Substitutions in a minibinder against a Rhodospirillales cupin

The target is a cupin from a Rhodospirillales bacterium.

Target sequence: MIGDFNEIDIEGGWETPEGYPPTVGSKILSGGLDEANRTGRCTLLMRYLPGTDDPRVLSHDFFEEVWVLDGEMDWLDADGGIVQHIPKNSYVCRPPHVPHGPFRSKTGCLILVNFYYADEGE

Starting binder sequence: QKTFKSRKDYEQYMERYEKKSKKNIRKTAKENGISDEKIEKYFNSPYYKFGYSQTYKYYEDLYKKQQKQ

A model of the two together, with the target as the first chain:
Amino acid sequence: MIGDFNEIDIEGGWETPEGYPPTVGSKILSGGLDEANRTGRCTLLMRYLPGTDDPRVLSHDFFEEVWVLDGEMDWLDADGGIVQHIPKNSYVCRPPHVPHGPFRSKTGCLILVNFYYADEGE
Amino acid sequence: QKTFKSRKDYEQYMERYEKKSKKNIRKTAKENGISDEKIEKYFNSPYYKFGYSQTYKYYEDLYKKQQKQ
């Protein structure tokens, strides 16, 4: 995006991000991270096909913000029970090092994701 | 919150966890038309292995915390 509004094709052009199950697709809308220097930000769309199960419990040293634009997902406990149902218009900001997952999306979903490093780690 | 009764219980749980998650990922991927070749490429990737190592570390730390009481 170069300062203009652009219509995004949400029907195709998805690429599975490294480490994600093949039913997950992403599109980078803007930016990028430089993890070696702990700088930058990026904004992505992520699409989960119906029934997607991501069994990972992950954390990272940057902030993550998520908005559920369409569909829904569930945060699961270790035995597959639902810890939290996460409907459309749910929002979260995860500071660095906060563990998250596993997740499942029974119906599939579309989420807006923003990754960034905060200045001075503040 | 998951609790572990012993070291053996923790080890058996992690083995089941990975086995079950692979089964679920295969099933869902096939239901969405993902080829077997693409599914196996994912499971053999270093990024898959890295994601599971983080998950193992998370549950190992949880187990150790429970032993300290």

All structures and binding outcomes described here are computed predictions, with no measured affinities behind them.

Trial 1. The binder changes from I to V at position 34 and from Y to E at position 59. I34, in a loop, rests against target P22, while Y59, in helix 3, lies against target V57 and A78. The pair is predicted to weaken binding and is dropped. The model cannot place the binder reliably. A shorter side chain at 34 or a charge beside the nonpolar V57 and A78 could be responsible.

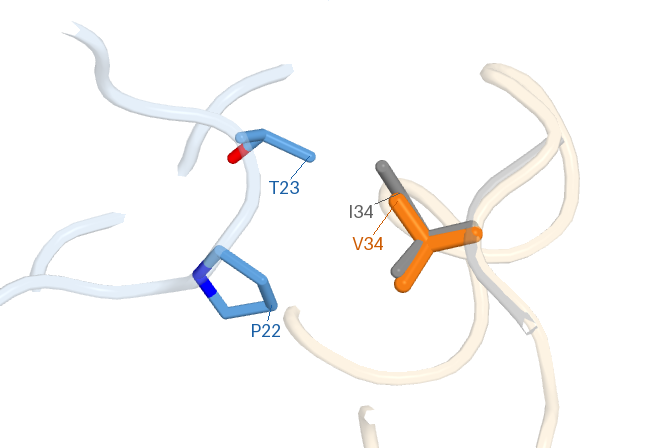
I to V at position 34 near target P22 and T23, with the old side chain gray, the new one orange and the target's residues blue. Dashes in these pictures mark polar contacts in a single prediction; the description keeps to bonds found in a majority of the models.

Trial 2. Two substitutions fall in helix 3: Y to S at position 52, which touches target P55, and Q to N at position 54, which touches target L58. The modelled interaction gets weaker, so the starting design stays. No dependable bound structure emerges. Both new side chains are shorter and may fall short of their partners, but their effects cannot be separated.

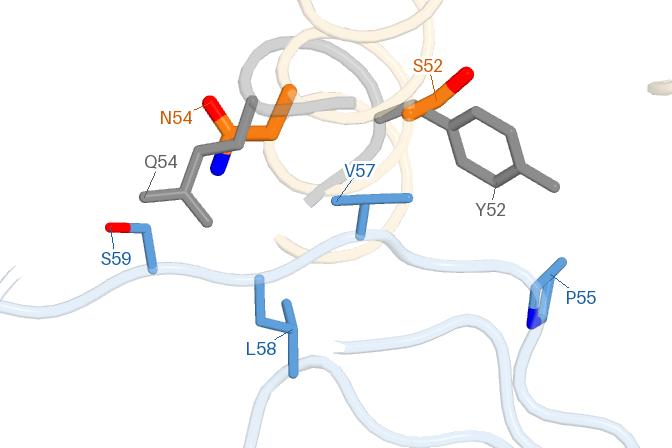
Y to S at position 52 and Q to N at position 54, with target P55, V57, L58 and S59.

Trial 3. The only substitution is Q to R at position 54, the neighbor of target L58. It is predicted to destabilize the complex and is discarded. The binder's placement is uncertain, so one can only infer that the length or positive charge of R suits this spot poorly.

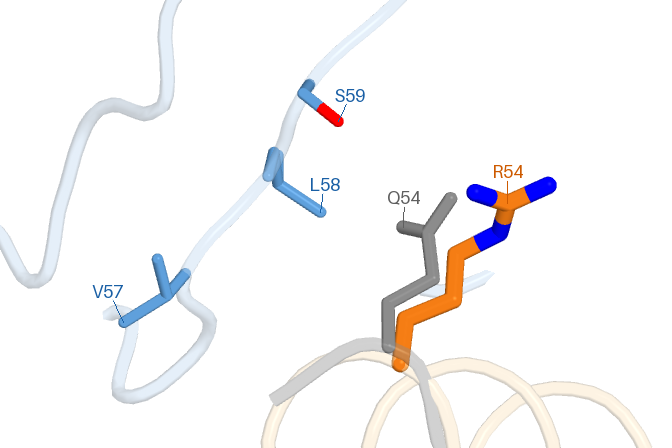
Q to R at position 54, with target V57, L58 and S59.

Trial 4. The substitution is Y to M at position 52, where the ring meets target P55. This is predicted to strengthen binding, and the variant becomes the best design so far. M52 touches the same proline. A flexible, nonpolar side chain may fit against it more easily than a rigid ring with a hydroxyl.

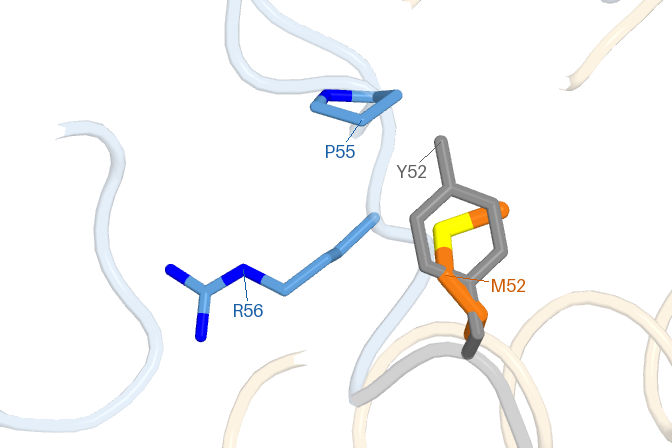
Y to M at position 52, with target P55 and R56.

Trial 5. Helix 2 receives Y to R at position 42. The tyrosine lies across target loop residues Y20, P21 and P22. The modelled interaction gets much weaker, and Y42 stays. The model finds no convincing way to seat the variant. Aromatic rings stack well against prolines, and a flexible, charged side chain is probably a poor replacement.

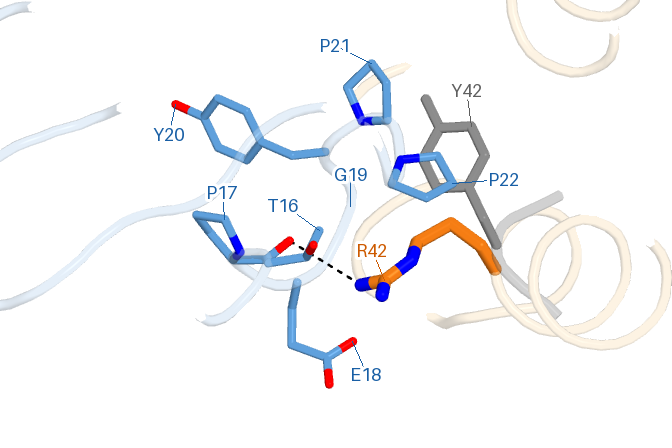
Y to R at position 42, with the target stretch from T16 to P22.

Trial 6. This trial makes I to H at position 25, a helix 1 residue in contact with target D53 and P55. Binding is predicted to weaken sharply, and the substitution is rejected. The new contacts cannot be read with confidence. A flat, polar imidazole may fit badly in a space that suits a branched hydrocarbon.

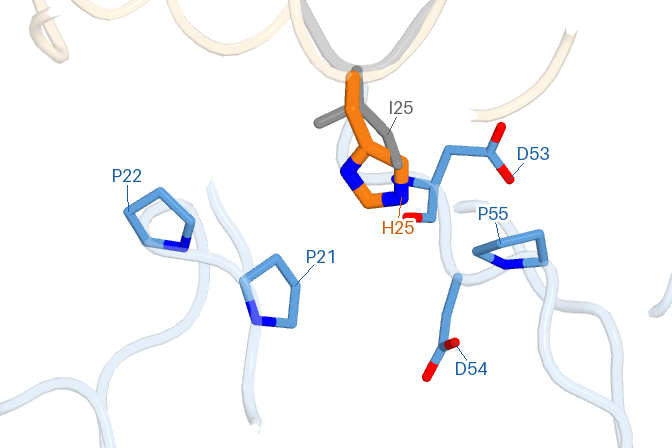
I to H at position 25, with target P21, P22, D53, D54 and P55.

Trial 7. The substitution is Y to F at position 59, removing the hydroxyl from the ring that touches target V57 and A78. Predicted binding is essentially unchanged, and Y59 is kept. F59 still meets A78 but no longer V57. The hydroxyl therefore appears to contribute little.

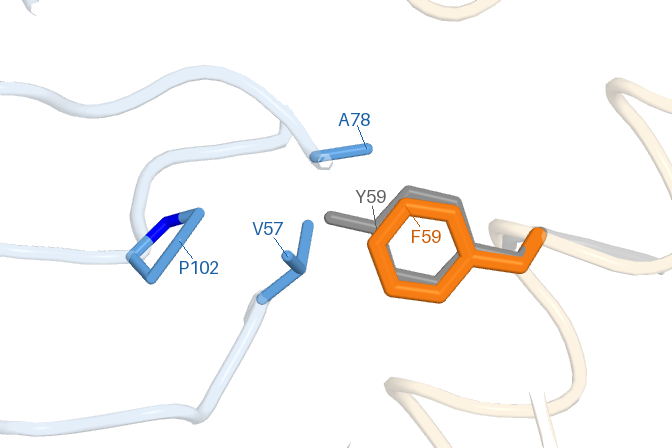
Y to F at position 59, with target V57, A78 and P102.

Trial 8. Helix 3 takes T to M at position 55. The threonine touches target V57 and hydrogen bonds to its backbone. The substitution is predicted to destabilize the complex severely and is not retained. No trustworthy arrangement of the two chains results. M lacks the hydroxyl for that bond and is probably too long for such a close approach.

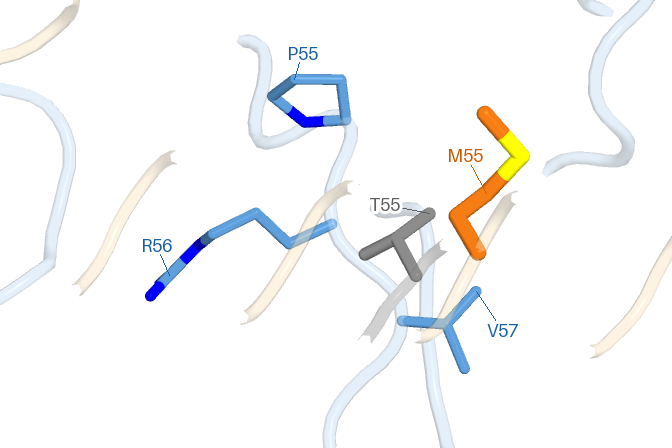
T to M at position 55, with target P55, R56 and V57.

Trial 9. The binder changes from E to V at position 18, a helix 1 site with no persistent contact with the target. The modelled interaction gets stronger, and the substitution is carried forward. V18 also stays clear of the target, so the contacts do not explain the gain.

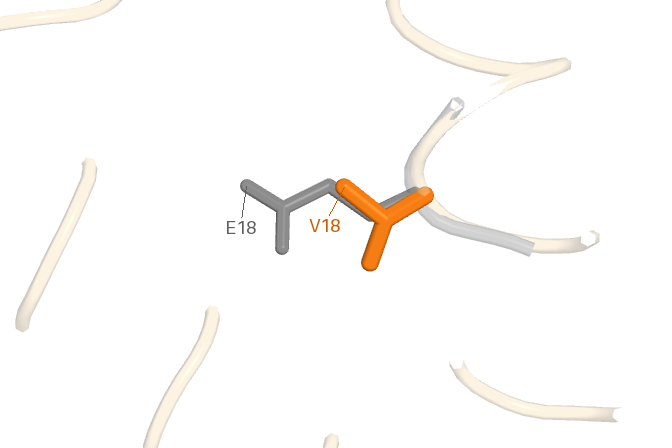
E to V at position 18, with no target residue close enough to draw.

Trial 10. The substitutions are T to A at position 28 and F to M at position 50. T28, in helix 1, touches target G51 and hydrogen bonds to its backbone, whereas F50, in helix 3, has no regular partner on the target. Together they are predicted to stabilize the complex, giving a new best design so far. A28 loses the hydrogen bond but still meets G51, and M50 remains out of contact. Binder N24 now rests against target D53, and binder I34 reaches target T23. A smaller residue may let helix 1 settle closer to the target strand, although neither substitution can be credited alone.

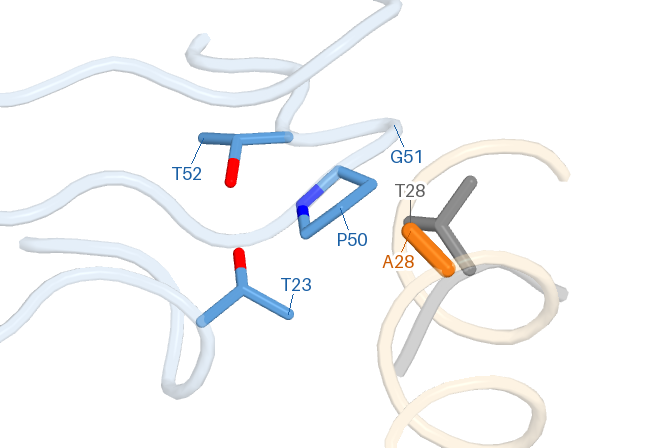
T to A at position 28, with target T23, P50, G51 and T52.

Trial 11. K to L at position 30, which has no lasting target contact, is combined with Q to E at position 54, beside target L58. The modelled interaction is about as strong as before, and neither is adopted. L30 stays off the interface. E54 keeps the L58 contact and adds a hydrogen bond to the backbone of target S59. E matches Q in size, which may be why it is accommodated, but the extra bond brings the pair no evident net benefit.

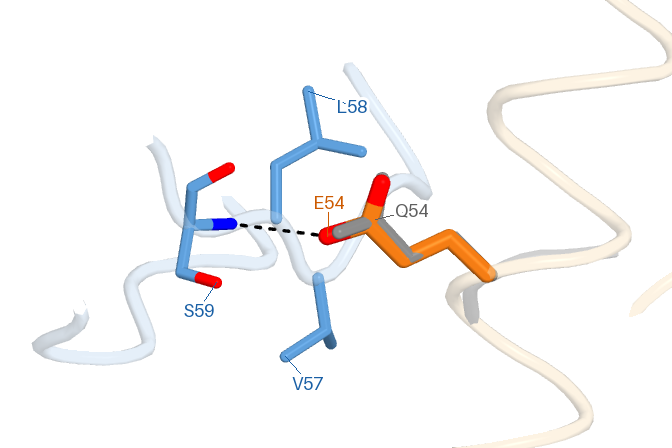
Q to E at position 54, with target V57, L58 and S59.

Trial 12. This trial pairs Y to I at position 17 with Y to M at position 59. Y17, in helix 1, touches target P55 and hydrogen bonds to its backbone, and Y59 spans target V57 and A78. The result is predicted to weaken binding and is set aside. I17 contacts A78 instead of P55, and M59 only grazes A78. Binder Y13 loses its hydrogen bond to the A78 backbone and picks up target D79. The smaller replacements seem unable to reproduce the reach of the two tyrosines.

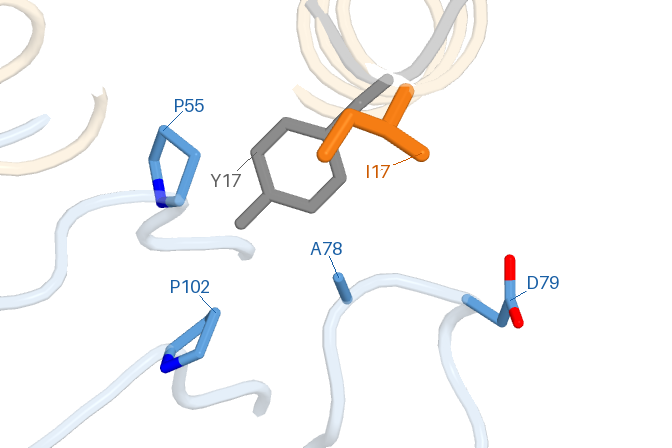
Y to I at position 17, with target P55, A78, D79 and P102.

Trial 13. The substitutions are Y to K at position 42, which covers target Y20, P21 and P22, and Y to I at position 59, next to target V57 and A78. The modelled interaction becomes far weaker, and both tyrosines stay. K42 touches only target T16 and P22, and I59 loses steady contact altogether. Binder I25 gains target P21 and P22, while binder M52 leaves target P55. Given trial 5, losing the ring at 42 is a likely cause, though position 59 may contribute.

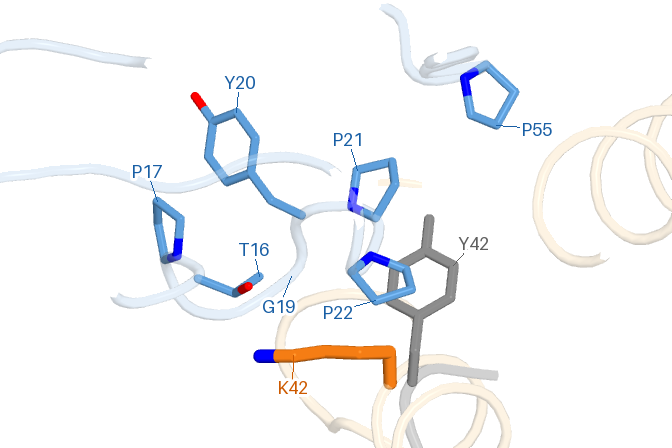
Y to K at position 42, with target T16, P17, G19, Y20, P21, P22 and P55.

Trial 14. The substitution is D to G at position 61, a helix 3 residue that does not engage the target. It leaves predicted binding about level and is not taken up. G61 makes no contact either, and glycine's usual cost to a helix is not apparent here.

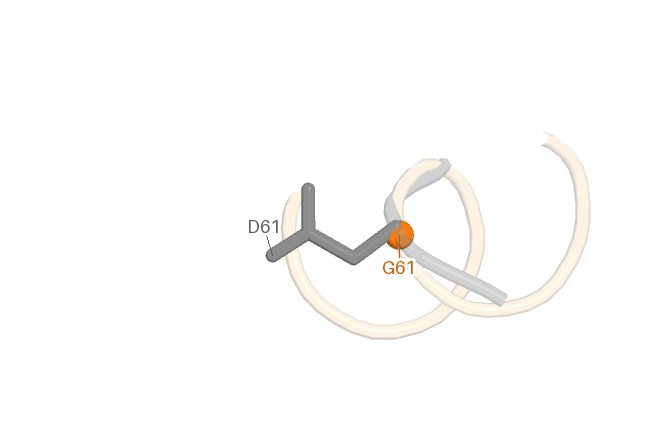
D to G at position 61, with no target residue near enough to show.

Trial 15. N to H at position 32 accompanies Y to F at position 58. N32, in helix 1, touches target L49 and hydrogen bonds to the P50 backbone, while Y58, in helix 3, lies against target V57 and P99. The predicted stability of the complex hardly moves, so the best design so far stands. H32 preserves both interactions and also leans on P50, and F58 keeps both partners. Each replacement seems to retain the useful feature, a hydrogen-bonding group at 32 and a ring at 58.

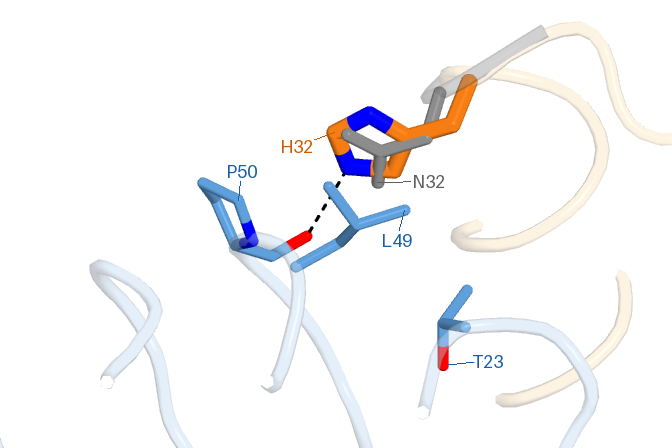
N to H at position 32, with target T23, L49 and P50.

Trial 16. The binder takes N to Y at position 32, beside target L49 and P50, and M to Y at position 52, restoring the original residue next to target P55. This is predicted to destabilize the complex greatly, and both are discarded. The binder's position is poorly defined. Trial 4 already favors M at 52, and Y32 may also be too large to keep the bond to the P50 backbone.

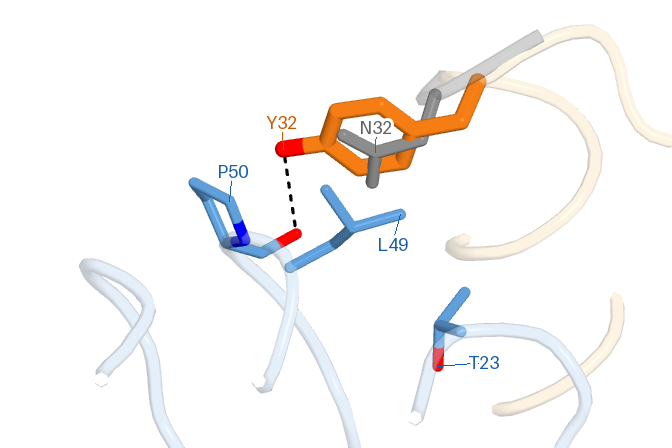
N to Y at position 32, with target T23, L49 and P50.

Trial 17. Helix 1 receives D to H at position 9 and Y to F at position 13. D9 has no consistent target contact, whereas Y13 touches target A78 and hydrogen bonds to its backbone. The pair is predicted to strengthen binding, and both are carried forward. H9 stays off the interface, and F13 keeps the A78 contact without the hydrogen bond. The ring appears sufficient there, but the contacts do not reveal which substitution helps.

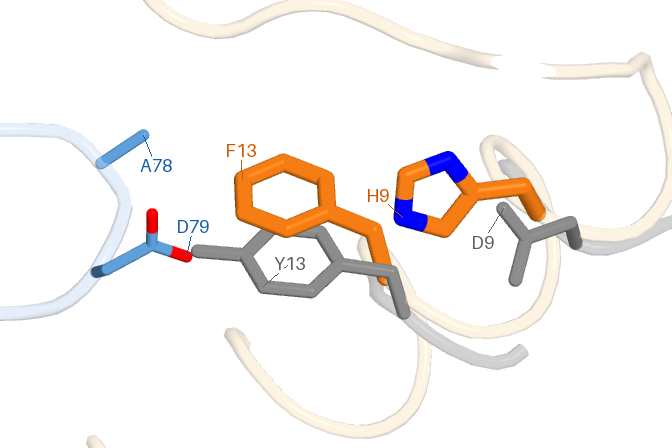
Y to F at position 13 and D to H at position 9, with target A78 and D79.

Trial 18. N to H at position 32 is now made alone, at the site touching target L49 and bonded to the P50 backbone. The modelled interaction is effectively the same, and N32 remains. H32 again preserves these interactions and adds contact with P50. The two residues appear to serve equally well.

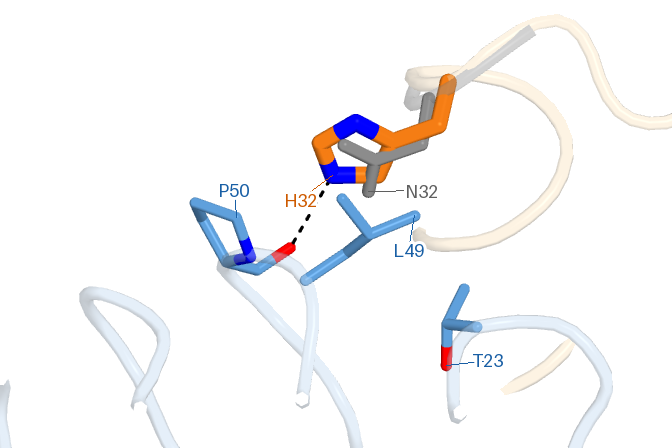
N to H at position 32, with target T23, L49 and P50.

Trial 19. Helix 3 takes G to I at position 51 and Y to H at position 59. Binder G51 only brushes target R56 and L58, and Y59 touches target V57 and A78. Binding is predicted to weaken greatly, and neither is kept. I51 presses against R56, H59 retains only V57, and binder I25 gains target P21. Added bulk at 51 may displace the helix, or the smaller, more polar ring at 59 may cover its patch poorly.

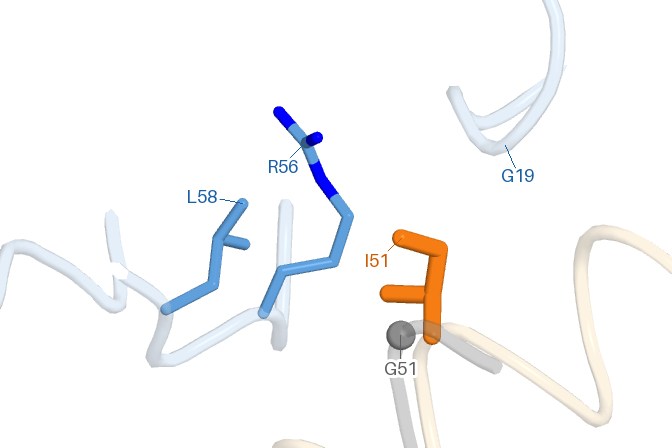
G to I at position 51, with target G19, R56 and L58.

The best design overall comes from trial 17 and carries H9, F13, V18, A28, M50 and M52. It is predicted to bind much more strongly than the starting design, and its interface is modelled with confidence.

Final binder sequence: QKTFKSRKHYEQFMERYVKKSKKNIRKAAKENGISDEKIEKYFNSPYYKMGMSQTYKYYEDLYKKQQKQ

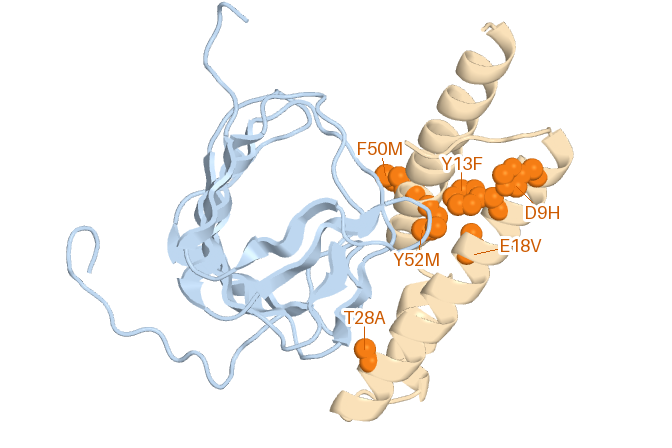
The whole final complex, with the target pale blue, the binder pale orange and the side chains that differ from the start as orange spheres.

The predictions favor a binder that covers this target's proline-rich loops with aromatic and nonpolar side chains and hydrogen bonds to exposed backbone. Substitutions tested alone point most clearly to an aromatic ring at binder position 42 over target Y20, P21 and P22, a branched hydrocarbon at 25 against target D53 and P55, and a small hydroxyl-bearing residue at 55 for the target V57 backbone. M is preferred to Y at 52, although its contact with target P55 is not a steady feature of the final model.

Around target V57, A78 and P99, the models retain rings at binder positions 13, 58 and 59, where either Y or F appears acceptable. Position 32 accepts N or H for the target P50 backbone, A fits at 28 against target G51, and Q or E fits at 54 beside target L58. Binder Y17 bonds to the target P55 backbone but was replaced only as part of a pair. The untested binder residues K2, N24 and Y47 supply a salt bridge to target D79 and hydrogen bonds to target D53 and E18, respectively.

The predictions argue against a positive charge at 42 or 54, H at 25 and M at 55. With less certainty, because the evidence comes from paired substitutions, they also disfavor bulk at 32 or 51, shorter side chains at 34, 52 or 54, and replacing Y17 with I or Y59 with anything tried other than F.